# Recognizing the Helical Face of Mini-Ribonuclease 3: A Minibinder Case Study

Mini-ribonuclease 3, here from a member of the Thermotogota, is a compact bacterial relative of the RNase III enzymes that cut double-stranded RNA. The chain below may be one domain of the full protein.

Target sequence: MSVSFMSPIDPDFIESLRCTAPIHEIPVDVLAYVGDAVYNLHCVMLSIGDGRKDVSKANRVASLWKSAKGQDQFLYFLLDRLTEEERTVVKRGRNSKGAKKRGNDASYRNSTGFETLIGYLFLAKRETRLREILDVLTRFFSEPALTP

The binding site is mostly helical and changes character across its surface. One end is basic, with K53, K57 and R60, and K69 adds another positive charge further along. Between and beyond these lie greasy and aromatic residues: V61, L64, W65, F74, F77, V136, L137, F140 and F141. A loop running from E143 through P144, A145, L146 and T147 to P148 borders the site.

The binder is a 94-residue helical minibinder.

Starting sequence: HRLKTVNEILDFIDEQATANPLLSPSQKDITQDAVLEFIVLKLAELGAEGLNEERLLAEFREEIAADKEIQDNLSEAQREAAVDILRPTIAAVQ

Folding the sequences together gives this model.
């Protein structure tokens, strides 16, 4: 890490994207809300490649993985890679009031659990772990039939 | 040459949907999204060699029958057009 190269993003700006409350005091619904945004940004960045792509086509591809079913499938790939702590966070999200209001569709409950995990890792400043988790999606983003 | 990438699959589905006279432009978009999501997620779950055409077509029919957006925007004939687009797509990814 070098502050001396001209990074386009000020480190203080990135730090300002965090909450000041301790992570255990942050409600599950807030974690999922943040996680949705973080994950969607990741999908968008993957979909545009080097940035010289047709945005309509890129958006259609990104929308696939941003969907509840896409997030459910991605969570399925992750299950054996999660720590016990991370699995507990996913369960908190799956059992939240917001997740249950979408009916009995397991995909919506699982997607909320997944988003809760992403928001948790982001707001707890677990950046290395967050990147490891999101990189799993990178492997399958272009070629869905690749075996994990 | 089988289709491997999401972009190749999308281009194939777009070609099939464009050739179908029953679909308006907005119905084409809805149809393409439904078919693409279904086949890409099945590929991710089962791999190319795990796909069974009859089983997948039956599952797709069940999914679109339960999907309110599809029911609200596609007639019965147009929902069958979506099935008819999925069928060659399954063959093309194997």

Its first two helices supply most of the interface. On helix 1, V6 rests against the target's V61 and P144, L10 covers K57 and R60, and D11 pairs with K57. On helix 2, D29 and D33 form salt bridges with R60, while L36, V40, L41, L43 and A44 line the greasy middle. Helix 3 contributes E63, which pairs with K69.

All structures here are predicted, and each verdict on binding is computed from the modelled interface, not measured. Each mutant is compared with the template, the best-ranked design up to that point.

## L43W

L43 sits on helix 2 of the binder, where its side chain lies against the target's P144 and A145. The swap replaces a medium-sized aliphatic group with the largest natural side chain, an aromatic one.

The mutant ranks worse than the starting design, which remains the template. The model gives no dependable placement for W43, so there are no new contacts to interpret. A plausible reading is that the indole is too bulky for a spot that leucine fills.

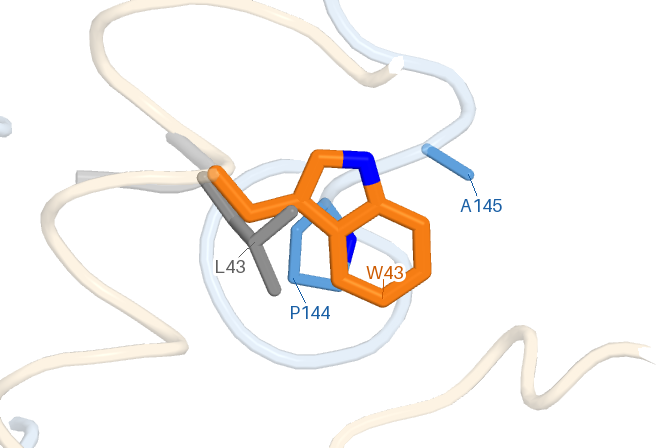
Close-up of L43W, with the old side chain in gray, the new one in orange and target residues P144 and A145 in blue. Only one of the repeated predictions is pictured each time, with dashes for its possible hydrogen bonds; the discussion ignores those that don't recur across predictions.

## A44P

The next residue along helix 2, A44, touches the target's Q73 and F77 with its small methyl group. Proline is only a little larger, but its ring closes onto the backbone.

This swap is predicted to be strongly deleterious, and the template is unchanged. Again the complex has no reliable modelled pose. The likely cause is general chemistry: proline lacks the backbone N-H that a helix uses for hydrogen bonding, and it tends to disrupt a helix when placed inside one.

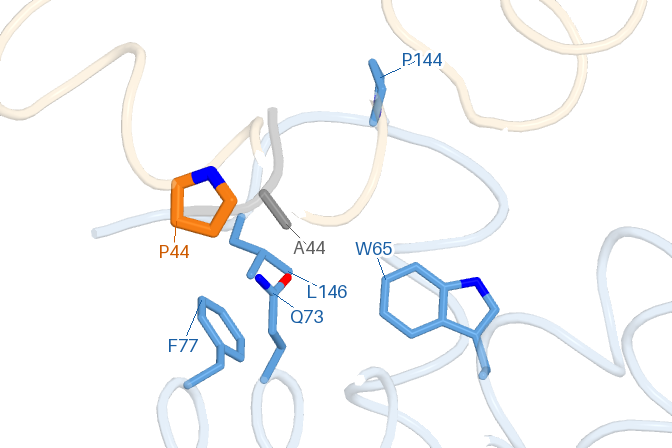
Close-up of A44P, with target residues W65, Q73, F77, P144 and L146.

## L43M

Here position 43 receives methionine, a flexible, unbranched side chain close to leucine in size and greasiness. The leucine it replaces contacts P144 and A145.

The calculation sees the swap as neutral, and the template keeps L43. M43 touches the same two target residues. Similar size and polarity probably explain why the exchange matters so little.

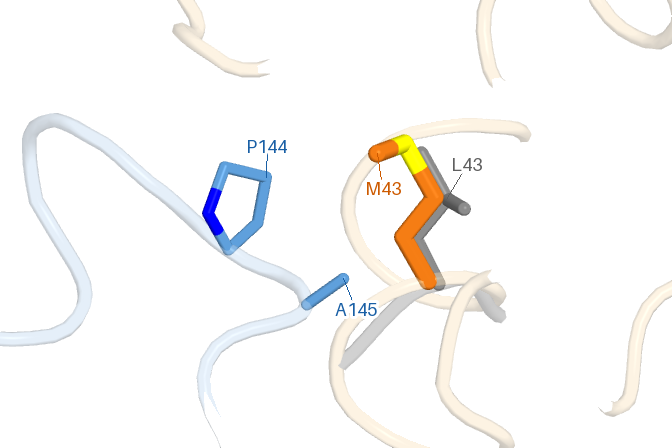
Close-up of L43M, with target residues P144 and A145.

## L10W/D11Q/L36F

Three swaps arrive together. On helix 1, L10 covers the target's K57 and R60, and D11 forms a salt bridge with K57. On helix 2, L36 lies against R60 and L64. The mutant puts larger aromatics at 10 and 36 and an uncharged amide at 11.

By the score, this mutant is far inferior, so none of the three swaps is kept. No trustworthy pose emerges. Losing the negative charge of D11 beside a lysine is one possible cost, but the swaps are not separated and the blame cannot be assigned.

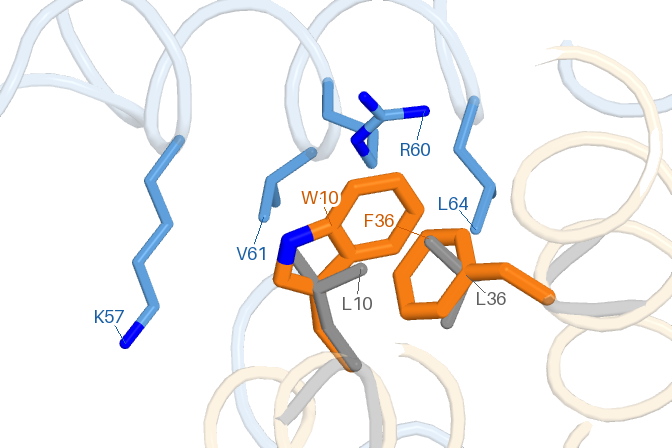
Close-up of L10W and L36F laid onto the template's pose, with target residues K57, R60, V61 and L64.

## D33E

D33, on helix 2, forms a salt bridge with the target's R60. Glutamate keeps the negative charge but carries it on a side chain one carbon longer.

The mutant ranks level with the template, which stays as it is. In the model, E33 has only marginal contact with R60 and the salt bridge is gone; L43 also loses its contact with A145. Perhaps the loss is tolerated because D29 offers R60 another acidic partner.

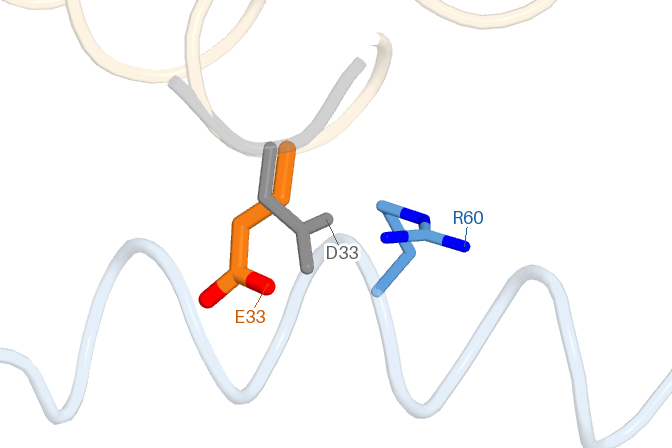
Close-up of D33E, with target residue R60.

## N7D

N7 lies on helix 1, near the target's K53, K57 and V61 but with little real contact. Aspartate has almost the same shape as asparagine, so the swap mainly adds a negative charge.

It is predicted to improve binding, and D7 enters the template. The new side chain forms a salt bridge with K53, and nearby T5 gains a contact with S142. The likely benefit is charge complementarity: an acid now faces a basic part of the target.

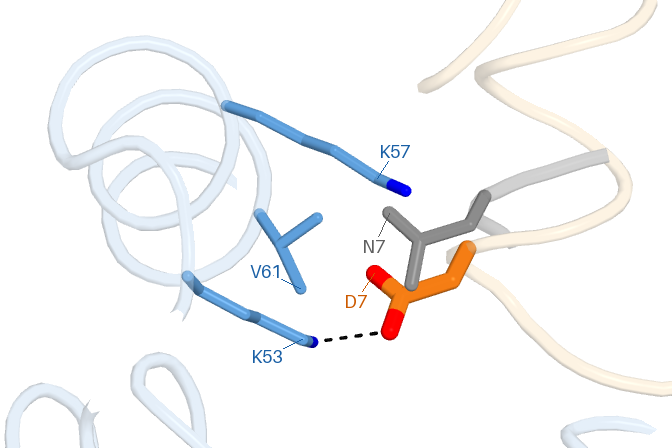
Close-up of N7D, with target residues K53, K57 and V61.

## R2F/L10E/L43W

This mutant combines a swap in the binder's leading loop with one on each of the first two helices. R2 has no steady contact with the target. L10 covers K57 and R60, and L43 lies against P144 and A145.

The calculation disfavors the combination, and the template is retained. F2 still finds no steady partner. E10 keeps its contacts with K57 and R60 and adds a salt bridge with R60, while W43 touches the same residues as leucine did. Q32 also reaches R60, and E37 pairs with K69. These contacts do not explain the poorer rank. Tryptophan at 43 also ranks worse by itself in the starting design, which makes it a suspect, though not a proven one.

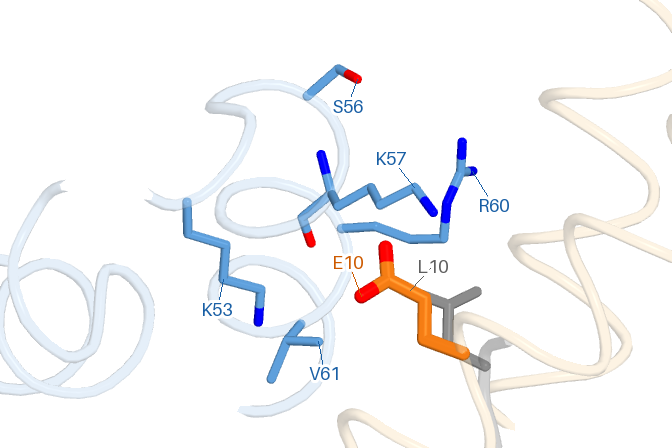
Close-up of L10E within this mutant, with target residues K53, S56, K57, R60 and V61.

## A44F

Position 44 now receives a large, flat aromatic ring. In the current template, A44 touches the target's Q73 and F140.

The mutant is superior by the score, and F44 joins the template. The ring reaches W65, Q73, F74, F77, V136, F140 and P148, a far broader set than alanine could. Some neighbors gain contacts: V6 with F140, Q32 with R60 and E37 with L64. Others lose them: T5 with S142, V40 with P144 and L43 with A145. The probable advantage is greasy, aromatic surface buried among residues of the same kind.

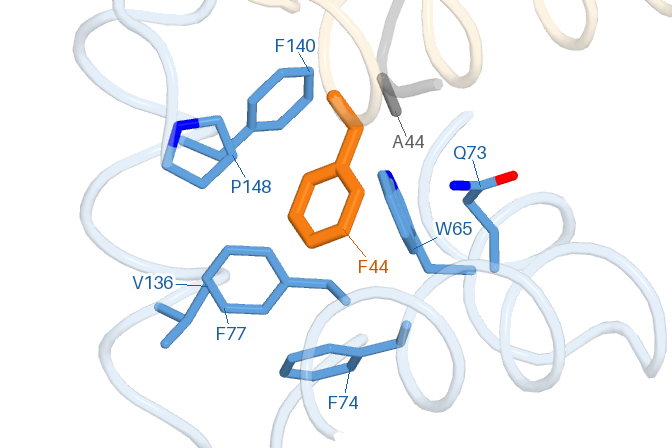
Close-up of A44F, with target residues W65, Q73, F74, F77, V136, F140 and P148.

## K4R

K4 belongs to the loop before helix 1 and comes only loosely near the target's S142, E143 and P144. Arginine preserves the positive charge on a longer, broader head group.

The swap is predicted to be neutral, and K4 stays in the template. R4 has the same loose proximity to the same residues. With the charge conserved and so little contact at stake, a small effect is unsurprising.

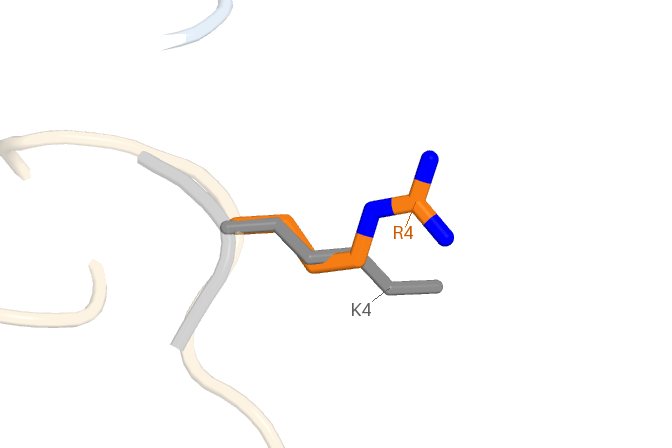
Close-up of K4R, where no target residue is near enough to be drawn.

## K4R/L41F/E63K

The loop swap returns with two others. L41, on helix 2, touches the target's L64, W65, K69 and Q73. E63, on helix 3, forms a salt bridge with K69, and lysine reverses its charge.

This mutant ranks better, so R4, F41 and K63 all enter the template. F41 keeps every contact of L41 and adds G70. K63 now sits near K69, a pairing of like charges. Some contacts disappear: the hydrogen bond from D29's backbone to R60, Q32's contact with R60 and E37's packing against K69. Added aromatic surface at 41 is a reasonable source of the gain, especially as K4R alone is neutral, but L41F and E63K are not separated here.

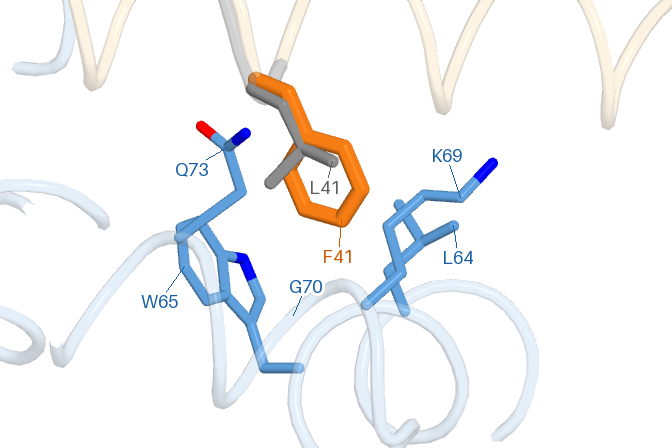
Close-up of L41F within this mutant, with target residues L64, W65, K69, G70 and Q73.

## L10E

Glutamate at position 10 is now tried alone. In the current template, L10 touches only K57 of the target.

The swap is predicted to be beneficial, and E10 is carried forward. It forms a salt bridge with K53 and lies against K57 and V61. D7 gains packing on K53, D29's backbone again hydrogen-bonds to R60, and Q32 regains contact with R60. An acid in this lysine-rich corner probably suits the target better than a greasy side chain does.

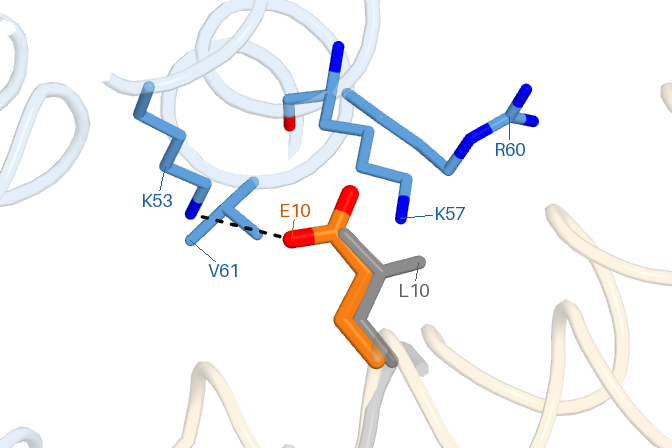
Close-up of L10E, with target residues K53, K57, R60 and V61.

## F44L

F44 touches W65, F74, F77, V136 and F140 in the current template. Leucine remains greasy but is smaller and has no aromatic ring.

The mutant ranks far worse, leaving F44 in place. L44 still meets W65, F77 and F140 and picks up Q73, but it no longer reaches F74 or V136. Elsewhere, I9 loses P144, E37 loses its packing on L64, and the backbone hydrogen bond between A48 and A145 disappears. Greasiness alone seems insufficient here; the size and flatness of the ring probably matter too.

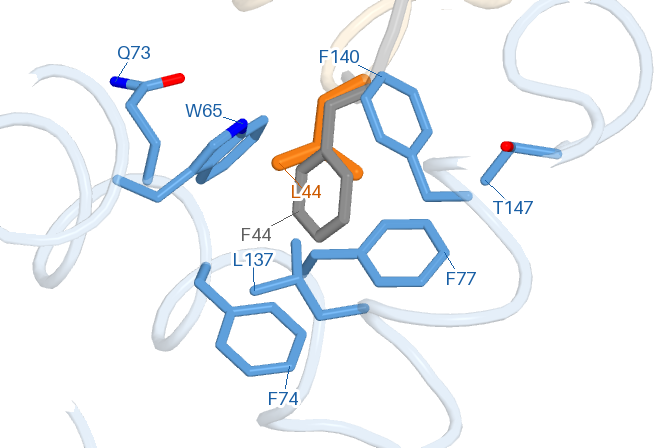
Close-up of F44L, with target residues W65, Q73, F74, F77, L137, F140 and T147.

## V40L

V40 sits on helix 2 against the target's L64, W65 and F140. Leucine adds one carbon and moves the branch further from the backbone.

Predicted binding is essentially unchanged, and the template keeps V40. L40 retains F140 but loses its contacts with L64 and W65. The contacts alone do not show why that loss carries no clear penalty.

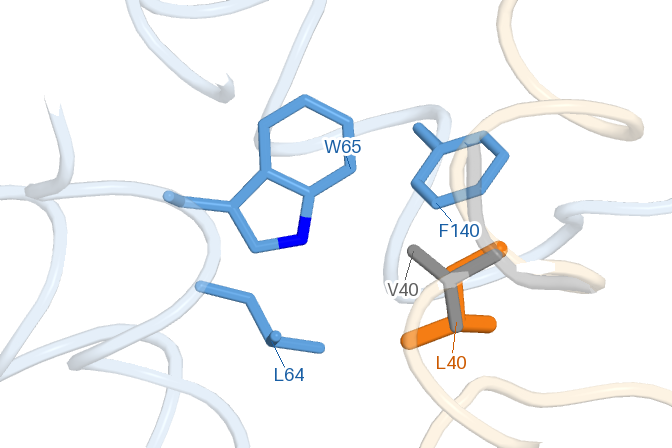
Close-up of V40L, with target residues L64, W65 and F140.

## F44W

This swap keeps an aromatic at position 44 but enlarges it. The phenylalanine it replaces contacts W65, F74, F77, V136 and F140.

The calculation strongly disfavors tryptophan, so F44 stays. W44 touches W65, Q73, F140, F141 and P144, missing F74, F77 and V136. E10 gains contact and a salt bridge with R60, and L43 regains A145, but V6 loses its contacts with F140 and F141 and its backbone hydrogen bond with F141. The bulkier indole probably does not fit where the phenylalanine ring does.

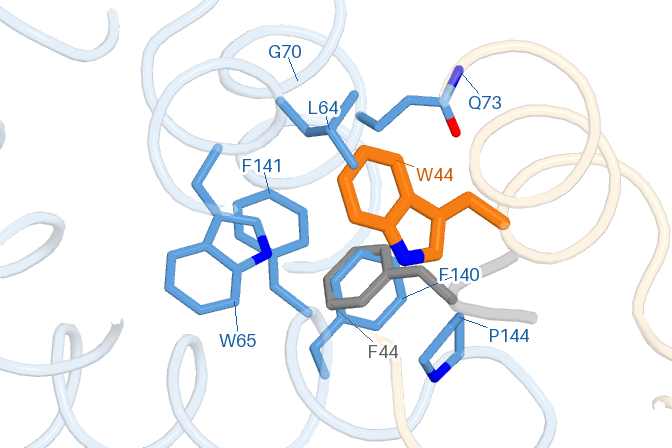
Close-up of F44W, with target residues L64, W65, G70, Q73, F140, F141 and P144.

## F44H

Histidine also offers a flat aromatic ring at position 44, but a smaller and much more polar one. F44's contacts in the template are again W65, F74, F77, V136 and F140.

This mutant is far inferior by the score, and the template does not change. H44 hydrogen-bonds to Q73 and to the backbone of F140, and it touches Q73, F140, F141 and P144. It gives up W65, F74, F77 and V136. V6 shifts its backbone hydrogen bond from F141 to S142, while R2 gains one to the backbone of A145. The new polar contacts apparently do not repay the loss of greasy ones.

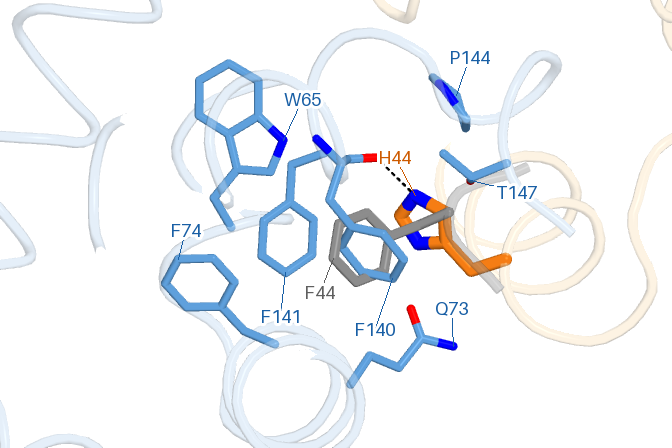
Close-up of F44H, with target residues W65, Q73, F74, F140, F141, P144 and T147.

## R4K

The loop residue R4 hovers near S142, E143 and P144 without firm contact. This swap restores the original lysine in the otherwise updated template.

The two versions rank about equally, and R4 is retained. K4 occupies the same neighborhood just as loosely. Either positive side chain seems acceptable, probably because neither is closely engaged.

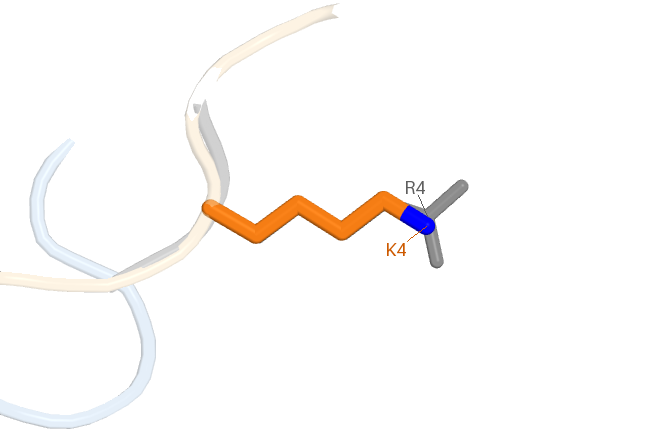
Close-up of R4K, where no target residue is near enough to be drawn.

## K63A

K63, on helix 3, places its positive charge near the target's K69. Alanine removes both the charge and most of the side chain.

The outcome is neutral, and K63 remains in the template. A63 has no steady contact with the target. Any repulsion between the two lysines is therefore probably minor in the model.

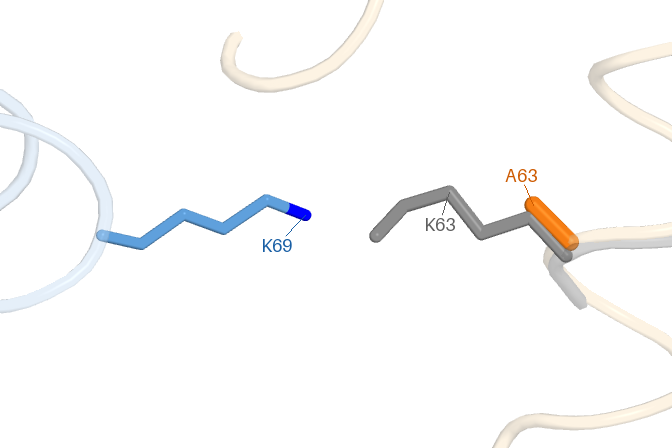
Close-up of K63A, with target residue K69.

## G47Y

G47 lies in the loop after helix 2, lightly brushing the target's A145, L146 and T147. Tyrosine introduces a large aromatic side chain with a polar hydroxyl where there was none.

The swap is predicted to impair binding severely, and G47 is kept. Y47 contacts F77 and R139 and hydrogen-bonds to R139, but the whole binder changes its pose. V6 moves its backbone hydrogen bond from F141 to F140 and loses P144, and D7 loses its packing on K53. E10 pairs with R60, and F44 touches Q73. The likely problem is bulk: the new side chain finds partners, but only in a displaced arrangement.

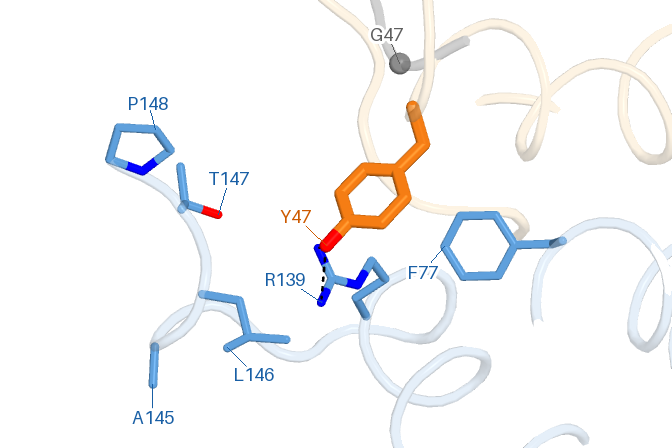
Close-up of G47Y, with target residues F77, R139, A145, L146, T147 and P148.

## The final design

The best-ranked design is the template that carries K4R, N7D, L10E, L41F, A44F and E63K. The calculation places it far above the starting design, with a confident predicted interface.

Final sequence: HRLRTVDEIEDFIDEQATANPLLSPSQKDITQDAVLEFIVFKLFELGAEGLNEERLLAEFREKIAADKEIQDNLSEAQREAAVDILRPTIAAVQ

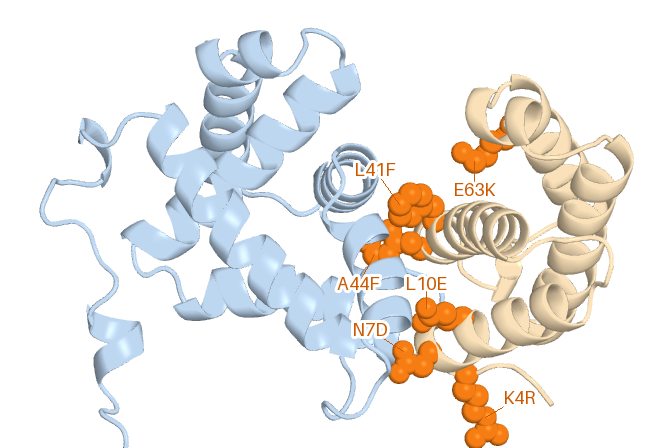
The whole final complex, with the target in pale blue, the binder in pale orange and the side chains that differ from the start as orange spheres.

## What this target wants from a binder

The predictions favor acids on the helix 1 face that meets the basic end of the target. Aspartate at 7 and glutamate at 10 each improve the rank when introduced alone, and both pair with K53. D11 and D14 pair with K57 in the final model, while D29 and D33 pair with R60. Position 33 also accepts glutamate.

The greasy center depends most visibly on position 44. Phenylalanine is favored there, among W65, F74, F77, V136 and F140. Alanine ranks below it, and leucine, tryptophan and histidine each fall far behind it, so the site appears to want a ring that is both greasy and of the right size. Proline is best avoided in this helix.

Around that center, position 43 suits leucine or methionine, while tryptophan is a poor prospect. Position 40 accepts valine or leucine. Phenylalanine at 41 is promising, but its benefit is not isolated from the change at 63. L36 belongs to the greasy surface too, though its replacement is tested only alongside other swaps.

Some positions ask for little. Lysine and arginine are interchangeable at 4, and lysine at 63 can become alanine without a clear penalty. Position 47 is different: it has few contacts, yet the predictions favor leaving it as glycine, since a large side chain there shifts the whole binder. New contacts are worth having only when the rest of the interface stays in place.